Side-chain swaps in a nanobody against the UPF0125 protein FCL42_09190

The starting design was a nanobody (VHH) of 124 residues that had no reliably predicted position on its target, the UPF0125 protein FCL42_09190 from Gammaproteobacteria.

Target sequence: MFKLDVVYALPDSATVIAVEAQEGDTIEQLVERSGIVQRHPEIDPKQNKVGIFSRQVKWDYQIQKGDRIEIYRPLIADPKEVRKRRAEQAKDKRS

Starting design: QVQLVESVGGLVQPGDSLRLSCAASGPRFNLYAFAWFRQVPGKEREFVSHISWDGRTRYADSVEGRFTISRDSAKRTVYLQMNTLAPEDTAAYYCAAAKYGVPSPDLPEYYDSWGQGTLVTVSS

In silico complex, binder last:
Amino acid sequence: MFKLDVVYALPDSATVIAVEAQEGDTIEQLVERSGIVQRHPEIDPKQNKVGIFSRQVKWDYQIQKGDRIEIYRPLIADPKEVRKRRAEQAKDKRS
Amino acid sequence: QVQLVESVGGLVQPGDSLRLSCAASGPRFNLYAFAWFRQVPGKEREFVSHISWDGRTRYADSVEGRFTISRDSAKRTVYLQMNTLAPEDTAAYYCAAAKYGVPSPDLPEYYDSWGQGTLVTVSS
């Protein structure tokens, strides 16, 4: 038994919940056990990628001691984000 | 919302070493992942290196074994040690930051904050 953090970061906020785990537990099991989905009901294996220290893994990945579960916000084609990227690309073209 | 400022780059000879630094100001330095990207004019930004909030590192294949990313929480600074520099490493180098982590370190869209860039030139 060991503790690990389940983290969900949004642009303006973040939620970090510690959960007790055993080696062999899956991300899906630990995300549910942590209670983070009740706080953020939009979290869904079909919509959200998950990872361990900035490495994407599957929701059925079996965690190891020392892991931290990261639930990533989806990349959505937000018009503001699309304009921001295009402005950055135009600026980079000048250099 | 962290602000990033890269050190002055430089002009070096092939085989030389150079260390870039990226000063990060703002709250919660320890919660951010950081990355270095580089860009040659007329090309897209290229991933160089990534360091997670707990210090695990990743590198592009082209620089692995020659470049080392590190972070120093006390100085609130991220470093890129570049050894065995070659003319192909000539580029503008950018420091980038993201809260907690990213699913794909090589995608610029996941990084929330960027430095203004610093030029590194390796003469031929």

All structures were computed, and each swap's effect was inferred from a model's assessment of the interface, not measured. Every candidate was made from the best design so far, called the reference, and compared with it. Residues are numbered sequentially along each chain, not by an antibody scheme.

1. K99L, in the binder's CDR3 loop, left predicted affinity essentially unchanged. The swap replaced a long, positively charged side chain with a branched hydrophobic one, but the model could not place the nanobody reliably with either, so there were no contacts to compare. The starting design remained the reference.

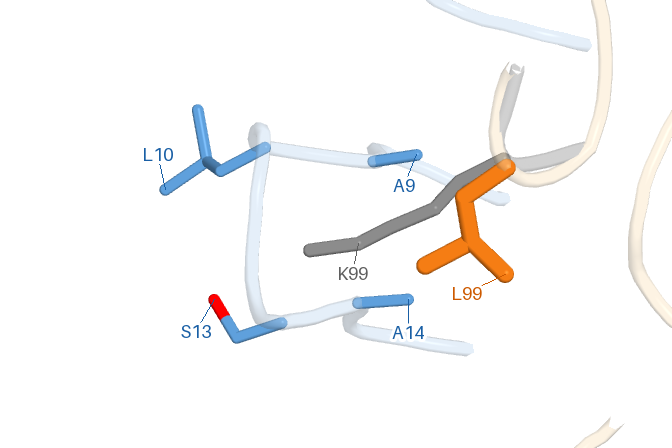
K99L near target Ala9, Leu10, Ser13 and Ala14, with the old binder laid onto the new pose, the old side chain gray, the new one orange and target residues blue. In every panel, a dashed line is a polar contact in that particular model; the text follows the consensus of the predictions, so the two can differ.

2. L107I, also in CDR3, increased predicted affinity. The nanobody now took up a defined position, with its Ile107 resting against target Leu75. Isoleucine is about as hydrophobic as leucine but branches closer to the backbone, so the gain may have come from a shape that better suited this contact or the loop itself. This candidate became the reference.

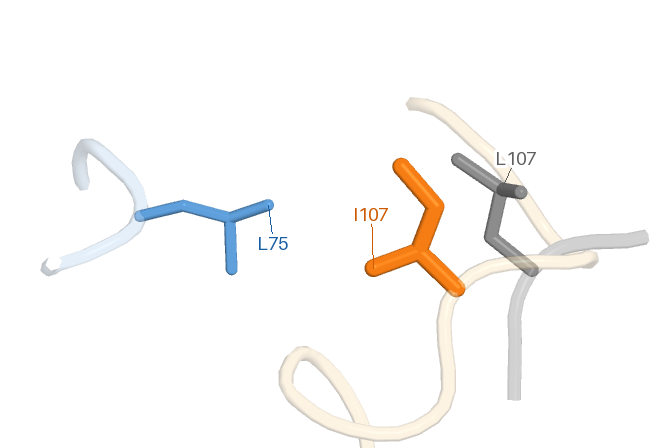
The L107I swap beside target Leu75.

3. S104D, in CDR3, was predicted to bind more weakly. Binder Ser104 had made no consistent contact with the target, yet with aspartate there the nanobody's placement became uncertain again. No lost contact at this position explained the result, though the added charge may have unsettled the loop. Serine was kept.

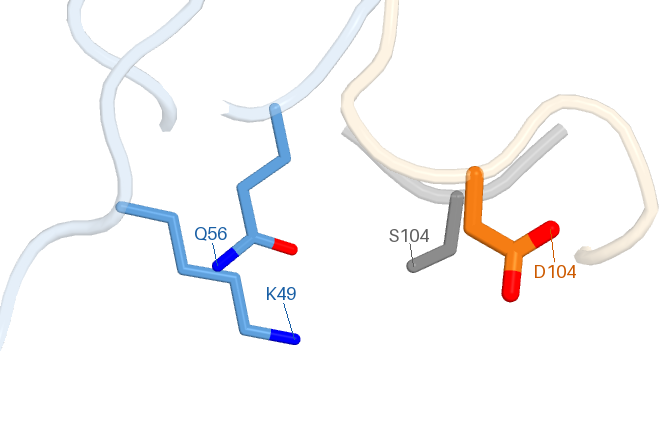
S104D, shown with target Lys49 and Gln56.

4. Y110H, in CDR3, had a strongly negative predicted effect. In the reference, binder Tyr110 lay against target Leu75, the same residue that binder Ile107 touched. With histidine, the model no longer settled on a binding arrangement. The smaller, more polar ring was probably a poorer partner for leucine, and the swap was dropped.

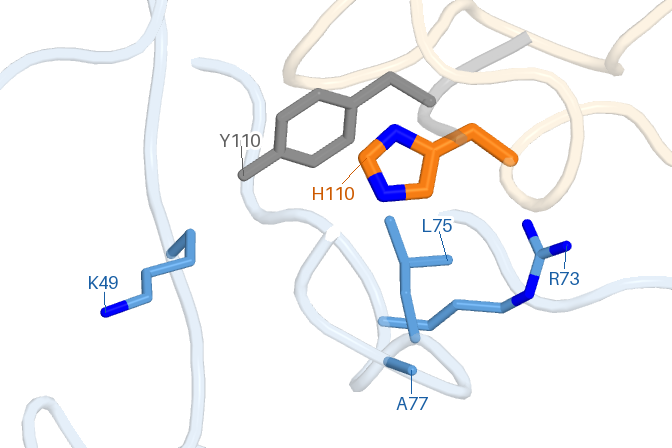
Y110H with target Lys49, Arg73, Leu75 and Ala77.

5. Y110D made the nanobody much less likely to bind, by the model. The aromatic ring that had covered target Leu75 gave way to a short, charged side chain, and no dependable pose remained. Aspartate offers little nonpolar surface and is costly to take out of water, which plausibly made it unsuitable here. The reference stood.

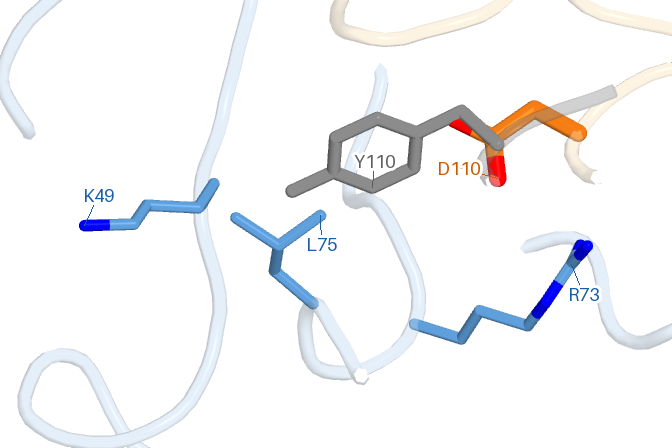
Y110D alongside target Lys49, Arg73 and Leu75.

6. S52L, in the binder's CDR2 loop, was predicted to be very damaging. Binder Ser52 had only grazed target Phe53 and Ser54, and the leucine version could not be positioned with confidence. A light contact need not mean spare room: this site may accommodate only a small side chain. The swap was not carried forward.

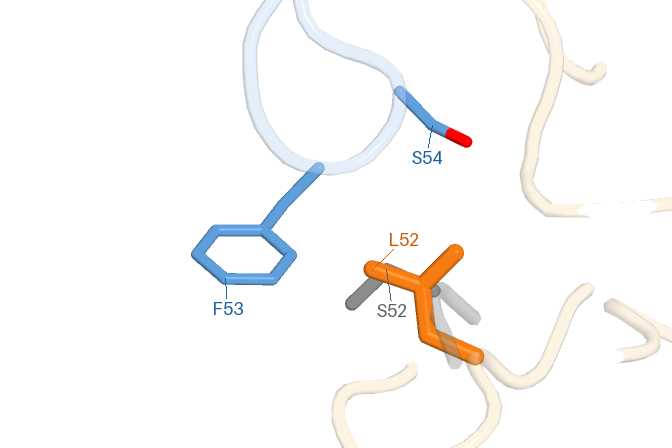
S52L next to target Phe53 and Ser54.

7. W53S, in CDR2, produced a large increase in predicted affinity. Binder Trp53 had leaned on target Phe53 and Arg68 and formed a hydrogen bond with target Glu70. Serine gave these up for a hydrogen bond to target Arg68, and binder Arg56 also lost its packing against target Phe53. Losing contacts was therefore no sign of a poorer design. The bulky indole may have hindered the loop's approach, whereas a small hydroxyl could meet the arginine without crowding. This candidate, carrying L107I and W53S, became the reference.

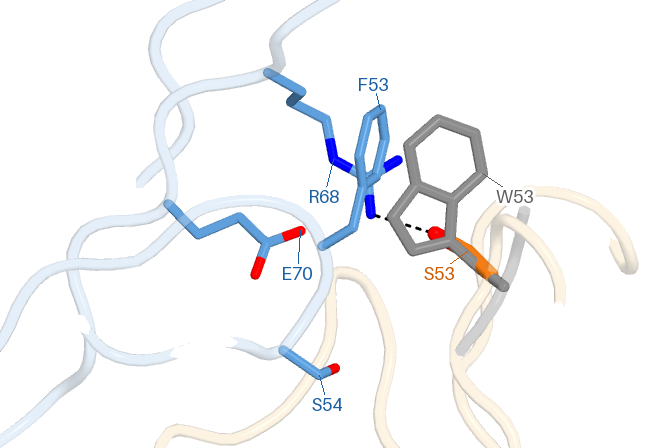
W53S among target Phe53, Ser54, Arg68 and Glu70.

8. Y110D, made on the new reference, sharply decreased predicted affinity. Where binder Tyr110 had packed against target Leu75, aspartate only brushed that residue and target Arg73. Binder Pro103 also lost its contact with target Lys49. The change in CDR2 apparently did not make the tyrosine dispensable, and it stayed.

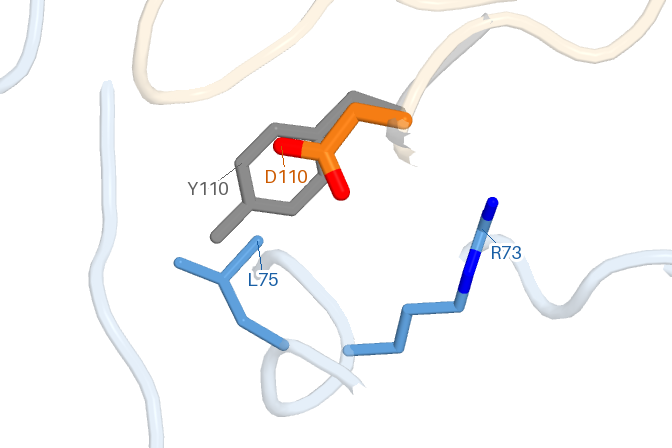
Y110D with target Arg73 and Leu75, the old binder overlaid on the new pose.

9. D54S, in CDR2, had a negative predicted effect. Both aspartate and serine sat against target Phe53. The candidate even gained hydrogen bonds, from binder Arg56 to the backbone of target Phe53 and between the backbone of binder Tyr100 and target Arg68. These contacts did not account for the decline, though losing a negative charge near an arginine-rich surface might have. Aspartate was retained.

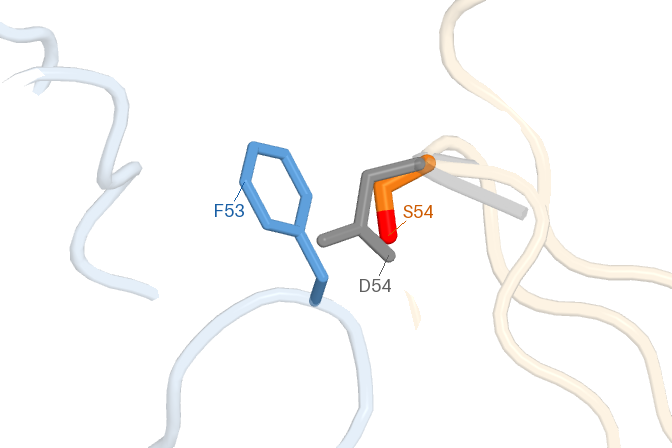
The D54S swap beside target Phe53.

10. E109I, in CDR3, lowered predicted affinity. Binder Glu109 had touched target Leu75, Val82 and Arg86, while its backbone formed a hydrogen bond with target Arg73. Isoleucine kept the backbone bond and the Leu75 contact but no longer met Val82 or Arg86. Glutamate's greater reach, and perhaps its charge, seemed to matter more than extra hydrophobicity. The reference was unchanged.

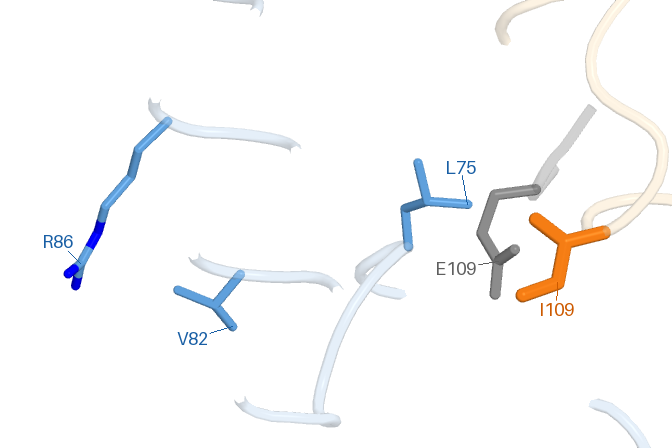
E109I with target Leu75, Val82 and Arg86.

11. D54L gave a candidate predicted to bind more weakly. Leucine lay against target Phe53, as aspartate had. Elsewhere, binder Tyr100 gained a backbone hydrogen bond to target Arg68 but lost contact with target Ala9. Since a small polar residue and a larger hydrophobic one had both fallen short while still touching the phenylalanine, the missing carboxylate was a plausible common cause. The swap was discarded.

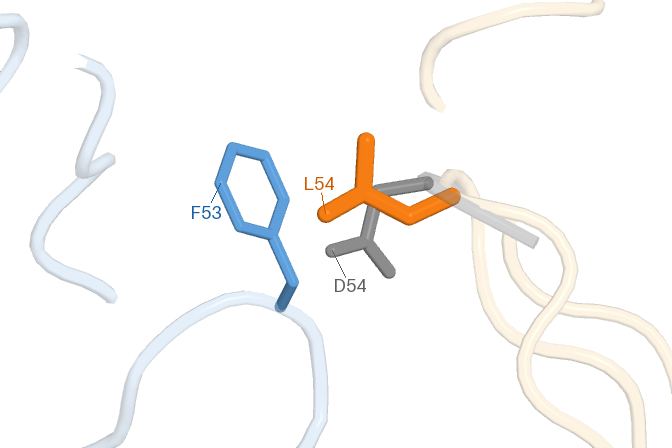
D54L, shown with target Phe53.

12. A98I, in CDR3, was predicted to be advantageous. Binder Ala98 had no stable contact with the target, and isoleucine made only a glancing one with target Arg73. Further away, binder His50 gained a hydrogen bond to target Ser54, while binder Tyr100 gained a backbone hydrogen bond to target Arg68 and lost its packing on target Ala14 and Val16. The larger side chain may have acted indirectly, by adjusting how the loops sat. The Tyr100 bond alone was an unconvincing explanation, since it had also appeared with both swaps at position 54. A98I joined the reference.

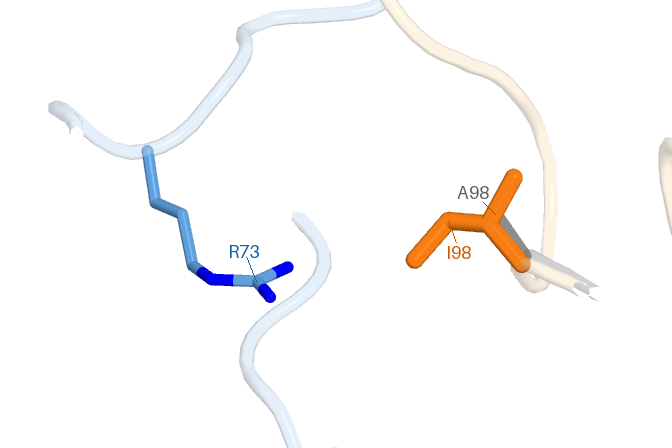
The A98I swap near target Arg73.

13. K99L, now on a reference carrying L107I, W53S and A98I, was predicted to bind more tightly. Binder Lys99 had lightly touched target Ala9, and leucine skimmed both that residue and target Ala14. Its neighbour, binder Tyr100, regained contact with target Val16 and also packed against target Glu70. A nonpolar side chain probably suited the alanines better than a charged one. The same swap had been neutral in the starting design, suggesting that its benefit depended on an interface already being in place. It was carried forward.

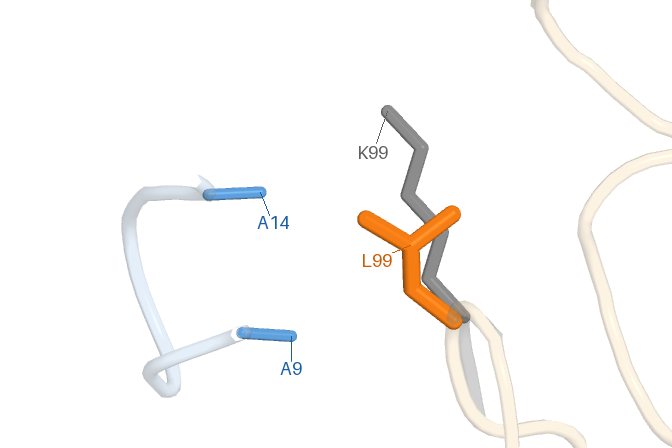
K99L alongside target Ala9 and Ala14.

14. P103D, in CDR3, caused a steep fall in predicted affinity. Proline and aspartate both contacted target Lys49, Gln56 and Tyr72, and binder Arg56 newly pressed against target Arg55, so lost contacts were not the explanation. Proline restricts the backbone and presents a nonpolar ring, and these properties may have outweighed any attraction between aspartate and the lysine. Proline stayed.

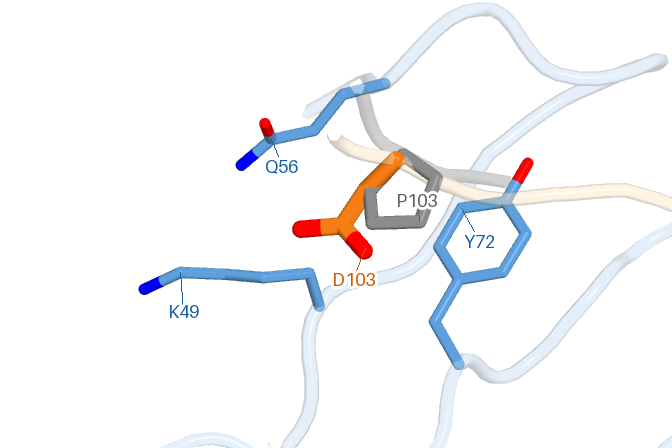
P103D among target Lys49, Gln56 and Tyr72.

15. Y110D, applied to this reference, was less likely to bind, by the model. Binder Asp110 formed a backbone hydrogen bond with target Arg73, but the tyrosine's packing against target Leu75 was gone. The penalty was milder than in the earlier backgrounds, yet the polar bond seemed not to replace the hydrophobic contact. The swap was set aside.

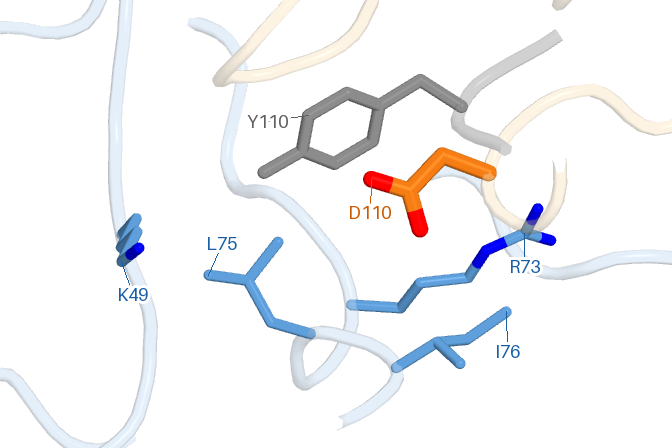
Y110D with target Lys49, Arg73, Leu75 and Ile76.

16. S52Y, in CDR2, had a large negative predicted effect. Serine's faint contacts with target Phe53 and Ser54 became firmer packing on Ser54, and the backbone of binder Tyr100 gained a hydrogen bond to that same residue. However, binder Ser53 lost its hydrogen bond to target Arg68, binder Asp54 left target Phe53, and binder Tyr100 left target Val16. Together with S52L, this suggested that bulk here displaces useful interactions. The reference kept its serine.

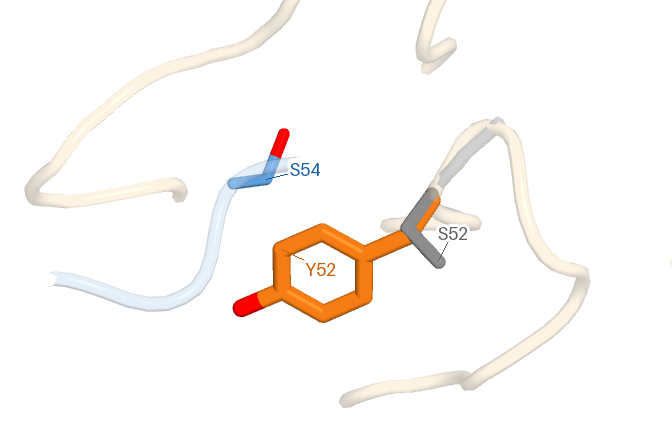
S52Y beside target Ser54, the old binder overlaid on the new pose.

17. G101V, in CDR3, was predicted to be highly damaging. Binder Gly101 had just reached target Ser54, Glu70 and Tyr72. Valine packed against the latter two, and the nanobody shifted on the target. Binder Arg56 moved away from the like-charged target Arg55 and onto target Phe53, while binder Leu99 and Tyr100 picked up target Ser13 and Ala14, respectively. Tyr100 also lost both its packing and its backbone hydrogen bond with target Arg68. Glycine probably allowed a close approach or a backbone shape that valine could not, and it was kept.

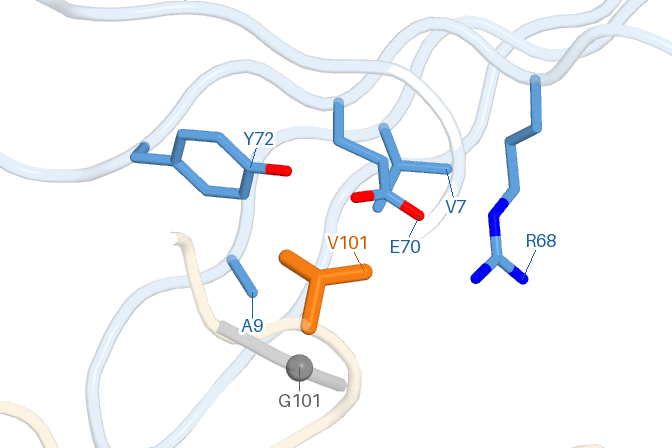
G101V with target Val7, Ala9, Arg68, Glu70 and Tyr72, the old binder laid onto the new pose.

18. Y110E decreased predicted affinity. Glutamate still lay against target Leu75, so the mere presence of that contact did not explain the difference. Considered with the histidine and aspartate candidates, the result suggested that tyrosine's broad, largely nonpolar ring covered the leucine better than a more polar side chain could. The reference did not change.

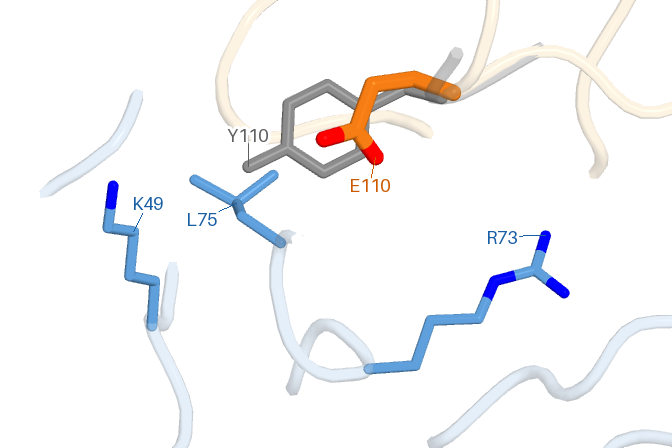
Y110E near target Lys49, Arg73 and Leu75.

19. L99P was predicted to bind far more weakly. Binder Leu99 had made light contact with target Ala9 and Ala14, whereas proline reached only Ala9. Binder Tyr100 lost its packing against target Glu70, and a new salt bridge between binder Glu44 and target Arg86 did not compensate. Proline may have bent the backbone just ahead of Tyr100 in a way that lysine and leucine did not. Leucine was retained.

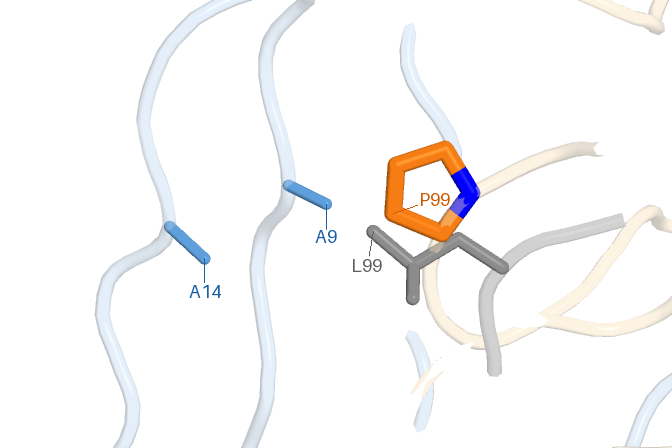
L99P, shown with target Ala9 and Ala14.

The best design overall was candidate 13, which combined W53S, A98I, K99L and L107I. It was predicted to bind much more tightly than the starting design, and its interface was modelled with confidence.

Final design: QVQLVESVGGLVQPGDSLRLSCAASGPRFNLYAFAWFRQVPGKEREFVSHISSDGRTRYADSVEGRFTISRDSAKRTVYLQMNTLAPEDTAAYYCAAILYGVPSPDIPEYYDSWGQGTLVTVSS

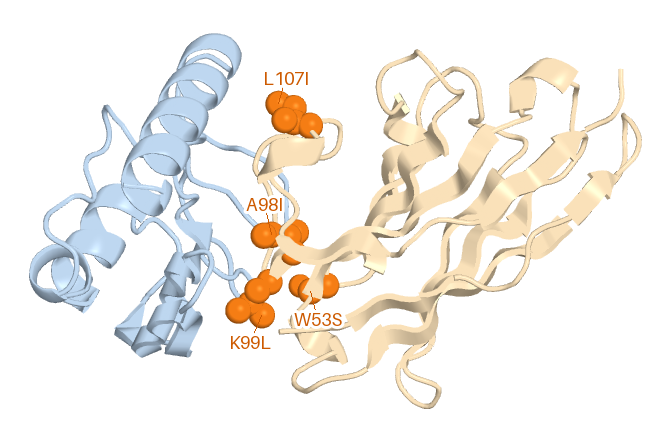
The whole final complex, with the target pale blue, the binder pale orange and the side chains that differ from the start as orange spheres.

The predictions favored an interface carried mainly by CDR3. Binder Tyr100 spread across target Val7, Ala9, Val16, Arg68 and Glu70, with a backbone hydrogen bond to Arg68. The backbone of binder Val102 bonded to target Ser54, and binder Asp112 formed a salt bridge with target Arg73. These three binder positions were never varied, so their roles rested on modelled contacts alone. Around them, the model preferred hydrophobic Ile98 and Leu99, tiny Gly101 and long, acidic Glu109 in the binder. It also favored the binder's rigid Pro103 against target Lys49, Gln56 and Tyr72, and its branched Ile107 and aromatic Tyr110 against target Leu75.

In CDR2, the predictions favored compact polar side chains: serine at 52, serine at 53 to bond with target Arg68, and aspartate at 54 beside target Phe53. Binder His50 added a hydrogen bond to target Ser54, while binder Arg56 remained close to target Arg55, a possible repulsion that no swap tested directly.

By the model, the things to avoid in the binder were bulk at 52, 53 and 101, proline at 99, loss of the acids at 54 and 109, and histidine or an acid at 110. Although the target site was rich in basic residues, adding aspartate at binder position 103 or 104 was also unfavorable, so local fit appeared to count for more than overall charge.